# Antibody replacements at the FeoA interface

The target was the ferrous iron uptake protein FeoA from Eubacteriales.

Target sequence: MKTLKDVKPGQSAVVDKVLVTGTAKGRLMAMGVLKGATIGVVKVAPLGDPIEVQIKGYNLSFRKSEAEQIMVL

Starting antibody Fv, numbered sequentially along each chain: VH: EVQLVQSGAEVKKPGSSVKVSCKASGGSSINNMDSWVRQAPGQGLEWMGAIFPTYGVPNYAQKFQGRVTITADESTSTAYMELSSLRSEDTAVYYCARSVDNPVVLDYWGQGTLVTVSS VL: NFMLTQPHSVSESPGKTVTISCTRSSGSITSSYVQWYQQRPGSAPTTVIYESNKRPSGVPDRFSGSIDSSSNSASLTISGLKTEDEADYYCQSFDIESIAAIFGGGTKLTVL

In silico complex, binder last:
């Protein structure tokens, strides 16, 4: 299964679903991580963490562990 | 094309609870988010929290955590906000607002529901 | 949470131009979109600017929004002022860390 972690800098992916539940899911959804949303990976720090993305016109930073919870198509 | 219609005005005593409804028509989407925003007389707008109705996932402003409960009934396209332990400071107009595409944008607003808390 | 600071009131004559500022207290104004809402007395707010500089259908093009990164602020500009523009105006952004919509304190626009 492909996750946001697997998307390379300069590439985009479409969100399929979020794997976490509860307040963590609520947080991601409120940040715009919703089924069908396009996430563009802007850059990835040298150690693979954090991952900077653009979604809904915002720049957001994800830890590798968070990106692994976001399934993409 | 989305319309939000709220329940009618209420008068409540201190210490009681109020539950305001917000029925949506038009614009069906799994990604809709319904926010609740209040406005005390002569004051500005204050966000209380929100829910994604399809997923049943609420988020609450820290100030209201523990006193507010936001729910949705997708079968009736209705969101609810319940505020408990009411005080006179909770007297306000309560609005629901819907975000359709971007959760951070409040695209449509209900007409408002006046809740008056007095002894 | 960050705060959004607006002037309490502004006034200007019909036909002139007014700019309402919205200054963010911490973090960058560009980290989240800024919306602007118009609220006439006794009415619900309506959106006049979304995603910092876009207008909903039906909002006249004399309403515009902009961002100034150097002053960490957003601005609503209304040109060709009409008496019907007299209202309260609120900026709003989103605090990703606390998962909350943040409103400015509101600005009362008087058209004299």
């Amino acid at each position: 299964m492909k996750t946001l972690k697997d998307v390379k800098p300069g590439q985009s992916a479409v969100v399929d679903k979020v794997l976490v539940t509860g307040t963590a899911k609520g947080r991601l959804m409120a940040m715009g991580v919703l089924k069908g949303a396009t996430i563009g990976v802007v850059k990835v720090a040298p150690l693979g963490d954090p991952i900077e993305v653009q979604i809904k016109g915002y720049n957001l930073s994800f830890r590798k562990s968070e990106a692994e919870q976001i399934m993409v198509l | 094309e989305v319309q939000l219609v709220q329940s009618g005005a209420e008068v409540k005593k201190p210490g009681s609870s109020v539950k305001v409804s917000c029925k949506a028509s038009g614009g069906s989407s799994i990604n809709n988010m319904d926010s609740w925003v209040r406005q005390a007389p002569g004051q500005g707008l204050e966000w209380m929290g929100a829910i994604f109705p399809t997923y049943g996932v609420p988020n609450y402003a820290q100030k209201f955590q523990g006193r507010v409960t936001i729910t949705a009934d997708e079968s009736t396209s209705t969101a609810y906000m319940e505020l408990s332990s009411l005080r006179s400071e909770d007297t306000a107009v309560y609005y629901c607002a819907r975000s359709v595409d971007n959760p951070v944008v409040l695209d449509y607003w209900g007409q408002g529901t006046l809740v008056t808390v007095s002894s | 949470n960050f705060m959004l600071t607006q002037p309490h009131s502004v006034s200007e004559s019909p036909g002139k131009t007014v700019t309402i500022s919205c200054t963010r207290s911490s973090g960058s104004i560009t980290s989240s979109y800024v919306q602007w809402y118009q609220q006439r007395p006794g009415s619900a707010p309506t959106t006049v600017i979304y995603e910092s500089n876009k207008r909903p259908s039906g909002v006249p093009d004399r309403f515009s929004g902009s961002i100034d990164s150097s002053s960490n602020s957003a601005s609503l500009t209304i040109s060709g002022l009409k008496t019907e523009d007299e209202a309260d105006y609120y900026c709003q952004s989103f605090d990703i860390e606390s998962i909350a919509a943040i409103f400015g304190g509101g600005t009362k626009l008087t058209v004299l």

All structures and outcomes described here were predicted by a model, and none was measured in an experiment.

## The VH loops around target Leu34

The first trial made the replacement P103M in VH. Pro103, in CDR-H3, lay against target Ala30, Gly32 and Leu34, where a helix gives way to a loop. Predicted affinity decreased, and the starting design remained the reference, the best design so far. The model could not place the variant reliably, so no new contacts could be read. Proline's compact ring may have held CDR-H3 in a shape that flexible methionine could not maintain.

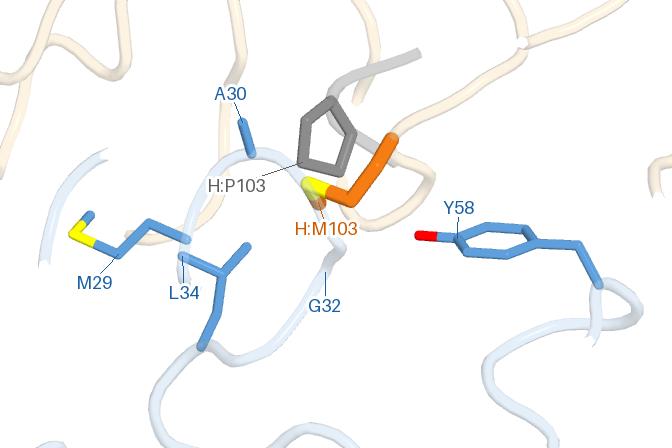
VH P103M near target Ala30, Gly32 and Leu34, with the old side chain in gray, the new one in orange and target residues in blue. Only one of the repeated predictions is pictured each time, with dashes for its possible hydrogen bonds; some don't hold up in repeat predictions, and the text doesn't count them.

Trial 2 tested VH N31Y in CDR-H1, where Asn31 touched target Leu34 and hydrogen-bonded to the backbone of target Lys35. The replacement was predicted to weaken binding greatly and was dropped. No dependable complex emerged, but a bulky ring would probably struggle to reproduce the backbone bond of a short amide.

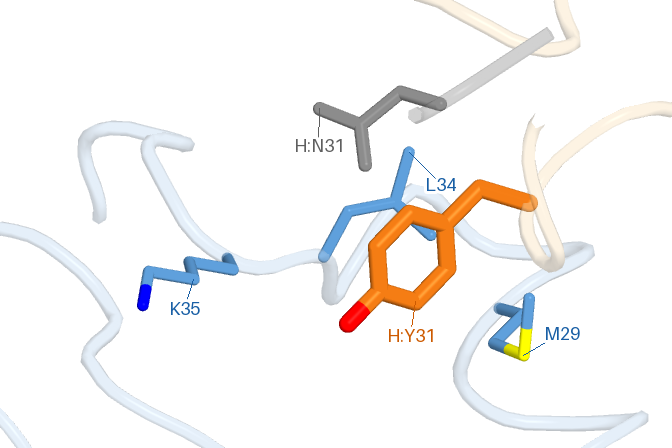
VH N31Y beside target Met29, Leu34 and Lys35.

## CDR-L3 and the target helix

In trial 3, VL I99T replaced an isoleucine that rested on target Arg27, Ala30 and Met31. Predicted affinity was essentially unchanged, and the reference stayed. The smaller, more polar threonine touched only Arg27, suggesting that the other contacts contributed little.

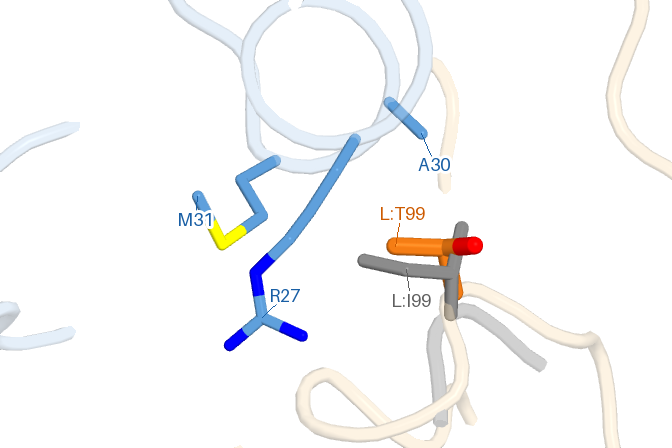
VL I99T facing target Arg27, Ala30 and Met31.

## Around target Lys35 and Tyr58

Trial 4 combined VH I30E with VL S32N. VH Ile30 lay against target Lys35, while VL Ser32 had no stable partner on the target. The pair was predicted to improve binding and became the reference. VH Glu30 still touched Lys35, and VL Asn32 grazed target Tyr58. In CDR-H2, Tyr55 gained contact with target Lys25, Val57 reached target Gly26, and Asn59 hydrogen-bonded to that glycine's backbone. A negative charge plausibly suited the neighboring lysine, although neither replacement was tested alone.

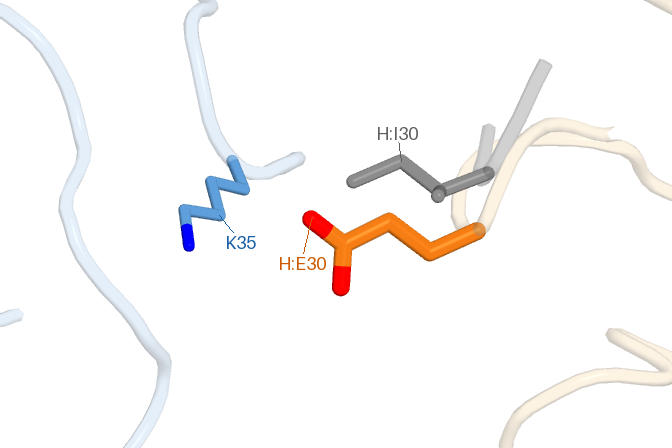
VH I30E next to target Lys35.

Trial 5, VH F52P/P103L, altered two residues sharing a hydrophobic patch. Both touched target Ala30 and Leu34, with Phe52 also reaching target Met29 and Pro103 target Gly32. By the model, the variant was far less likely to bind, and it was set aside. Its position on the target was uncertain. Losing the aromatic ring or changing the backbone constraints of either loop could have spoiled the fit.

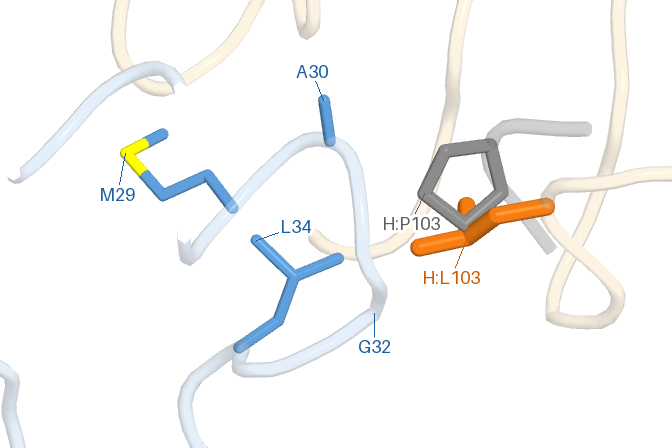
VH P103L with target Met29, Ala30, Gly32 and Leu34.

Trial 6 paired VH N31P with VL N32S, changing the asparagine bonded to the target Lys35 backbone and the one brushing target Tyr58. Predicted affinity decreased sharply, so both asparagines stayed. The model gave no trustworthy arrangement. Proline lacks a hydrogen-bonding side chain and may have distorted CDR-H1, but its effect could not be separated from the return to serine in VL.

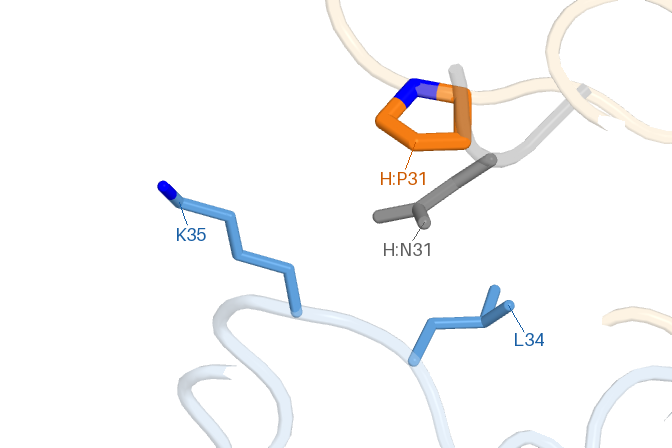
VH N31P beside target Leu34 and Lys35.

## The helix at target Gly26 and Arg27

Trial 7 joined VH N59L to VL E97Q. VH Asn59 hydrogen-bonded to the backbone of target Gly26, and VL Glu97 used its own backbone to bond to target Arg27. Together the replacements were predicted to strengthen binding, and both entered the reference. VH Leu59 lay against Gly26 and Arg27, VL Gln97 kept the backbone bond, and VH Phe52 lost contact with target Leu34. Leucine may have covered the helix surface that glycine leaves exposed, though the gain could also have come from glutamine.

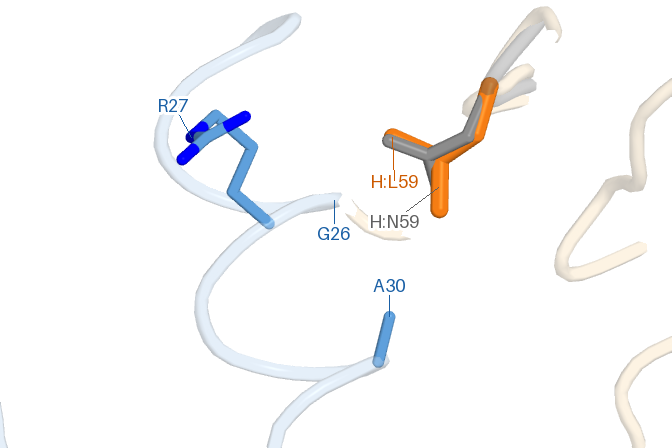
VH N59L facing target Gly26, Arg27 and Ala30.

## Target Lys56 and its neighbors

Trial 8 introduced VL N32H/Y33P in CDR-L1. Asn32 touched target Tyr58, while Tyr33 covered target Lys56 and Gly57 and hydrogen-bonded to the lysine's backbone. Predicted binding stayed about level, and the pair was not adopted. Both new residues touched Tyr58, while the hydrogen bonds from VL Tyr33 and Gln97 disappeared. Packing against the target's aromatic ring may have offset those losses.

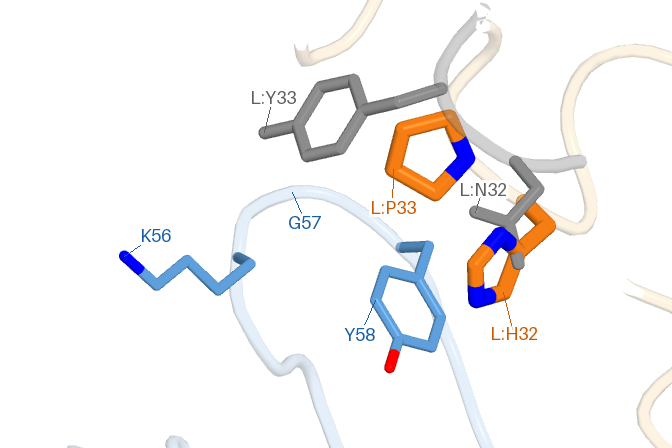
VL N32H/Y33P near target Lys56, Gly57 and Tyr58.

In trial 9, VH L59K/N102F replaced the leucine on target Gly26 and Arg27 and the CDR-H3 asparagine on target Lys56. This was predicted to impair binding severely and was discarded. VH Phe102 reached target Lys56 and Tyr58, but VH Lys59 found no lasting contact. The salt bridge from VH Asp101 to Lys56 vanished, as did the VL Gln97 bond to Arg27. Charge repulsion near the arginine and crowding by phenylalanine were both possible causes.

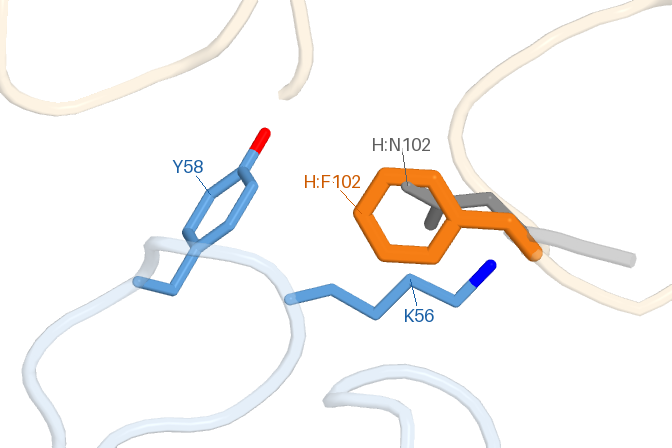
VH N102F with target Lys56 and Tyr58.

Trial 10, VL Y33A, removed the ring that covered target Lys56 and Gly57, along with its hydrogen-bonding hydroxyl. The model rated the variant less likely to bind, and tyrosine was retained. Alanine only skimmed target Tyr58, VL Asn32 lost contact with that residue, and VH Asp101 lost its salt bridge. The histidine and proline of trial 8 had preserved that bridge, so the cost here may have come from leaving neighboring contacts unsupported.

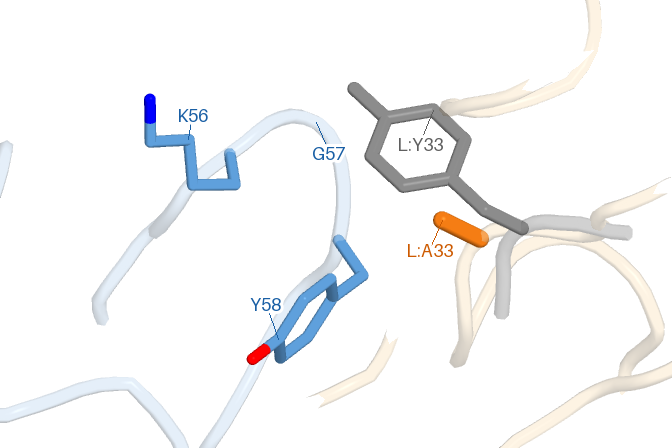
VL Y33A near target Lys56, Gly57 and Tyr58.

## CDR-H1 and the target Lys35 loop

Trial 11 applied VH N31Y to the current reference, in which Asn31 still touched target Leu34 and bonded to the target Lys35 backbone. Predicted affinity again decreased steeply, leaving the reference unchanged. Tyrosine contacted target Met29, Leu34 and Lys35 but made no backbone bond, and VL Asn32 lost contact with target Tyr58. Broader packing apparently could not substitute for a small, well-placed polar group.

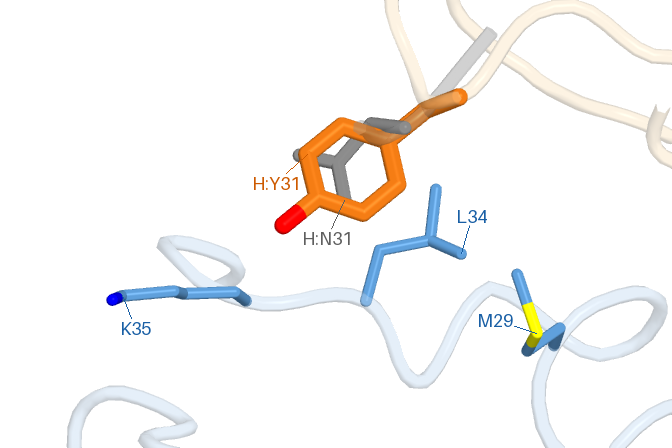
VH N31Y with target Met29, Leu34 and Lys35.

Trial 12, VH E30Y/N31Q, changed the same asparagine together with Glu30, which in this reference both touched target Lys35 and formed a salt bridge with it. The pair was predicted to weaken binding and was not kept. VH Gln31 preserved the backbone bond and touched target Leu34 and Lys35, whereas VH Tyr30 hardly reached the lysine. VH Val57 gained contact with target Gly22, and VL Gln97 lost its bond to target Arg27. The missing charge pair was a plausible cause, though glutamine's extra length may also have mattered.

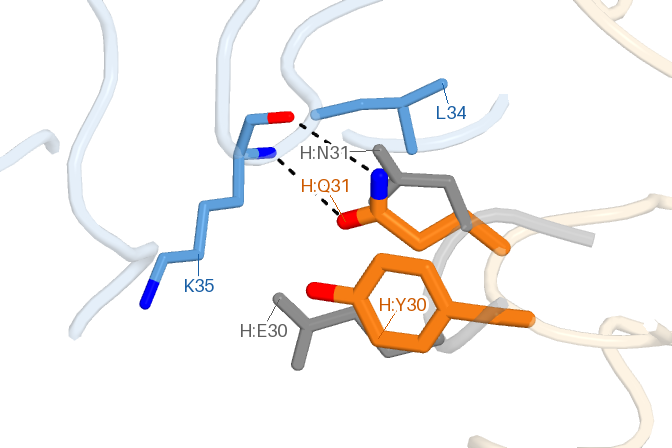
VH E30Y/N31Q beside target Leu34 and Lys35.

Trial 13 shortened the glutamate paired with target Lys35 through VH E30D. Predicted affinity decreased, and glutamate stayed. Aspartate made no persistent target contact, while VH Tyr55 lost target Lys25 and VH Phe52 regained target Leu34. Because the charge was unchanged, the position seemed to need glutamate's reach.

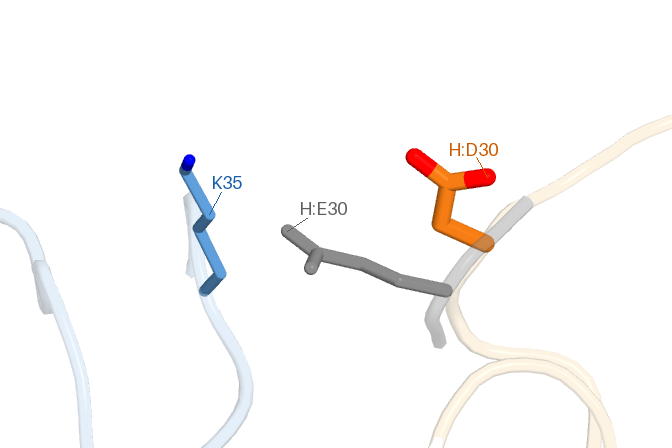
VH E30D next to target Lys35.

## Along the target helix and toward Tyr58

Trial 14 made VH V104H in CDR-H3, where valine only lightly touched target Ala30 and Tyr58. Predicted affinity increased, and the variant became the reference. Histidine hydrogen-bonded to the Ala30 backbone and lay against Tyr58. VH Phe52 also recovered target Leu34, and VL Glu51 gained a salt bridge with target Lys56. The larger, polar ring probably suited a site offering both a backbone partner and an aromatic surface.

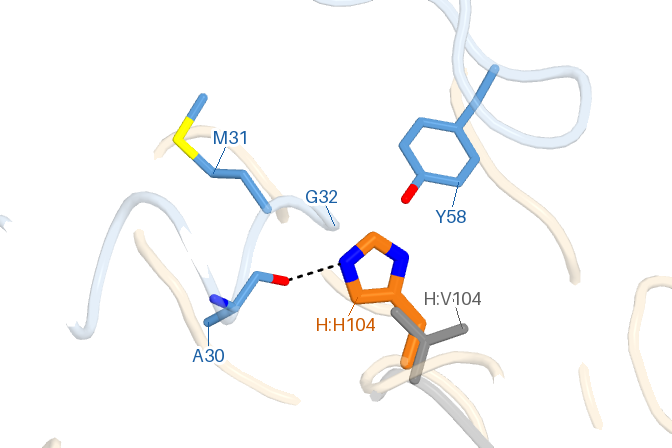
VH V104H among target Ala30, Met31, Gly32 and Tyr58.

Trial 15 combined VH L59N with VL I99V. The leucine touched target Gly26 and Arg27, and the isoleucine target Arg27 and Met31. By the model, the variant was about as likely to bind, so the reference stood. VH Asn59 touched Gly26 and bonded to the backbones of Gly26 and Arg27, VL Val99 kept only Arg27, and VH Pro103 lost target Ala30. Hydrogen bonds may have compensated for lost packing, which cautions against crediting leucine alone in trial 7.

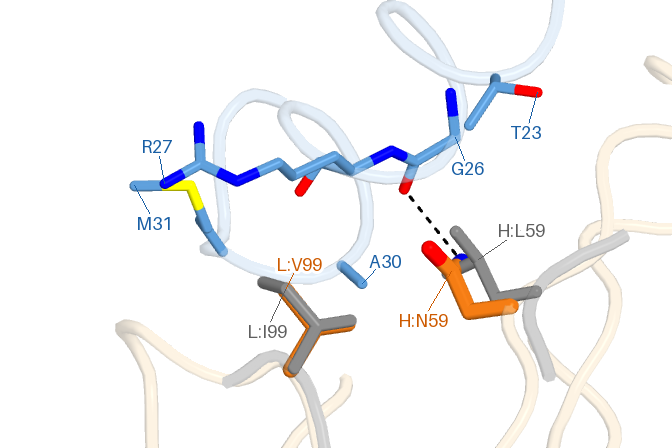
VH L59N and VL I99V near target Gly26, Arg27, Ala30 and Met31.

## The whole interface

The best design came from trial 14 and carried VH I30E/N59L/V104H and VL S32N/E97Q. Its predicted affinity was far above that of the start, and the model was confident in its interface.

Final sequence: VH: EVQLVQSGAEVKKPGSSVKVSCKASGGSSENNMDSWVRQAPGQGLEWMGAIFPTYGVPLYAQKFQGRVTITADESTSTAYMELSSLRSEDTAVYYCARSVDNPHVLDYWGQGTLVTVSS VL: NFMLTQPHSVSESPGKTVTISCTRSSGSITSNYVQWYQQRPGSAPTTVIYESNKRPSGVPDRFSGSIDSSSNSASLTISGLKTEDEADYYCQSFDIQSIAAIFGGGTKLTVL

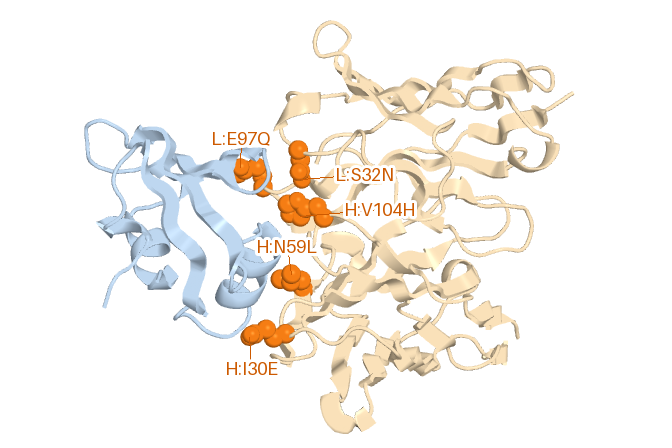
The final complex, with the target in pale blue, the antibody in pale orange and side chains that differ from the start as orange spheres.

At the target's Leu34 and Lys35 loop, the predictions favored a long acidic side chain at VH 30 and a small, backbone-bonding asparagine at VH 31. Over the adjoining hydrophobic patch they favored VH Pro103, together with aromatic VH Phe52, which was never changed alone. Between target Ala30 and Tyr58 they preferred a hydrogen-bonding histidine at VH 104, and around target Lys56 the best model placed VL Tyr33 and the acidic VH Asp101 and VL Glu51.

VL 99 tolerated smaller side chains, and VH 59 appeared to accept leucine or asparagine. The predictions argued against shortening VH Glu30, putting tyrosine at VH 31 or methionine at VH 103, and trimming VL Tyr33 to alanine. On the weaker evidence of paired replacements, they also disfavored proline at VH 31 or 52, and lysine at VH 59 combined with phenylalanine at VH 102.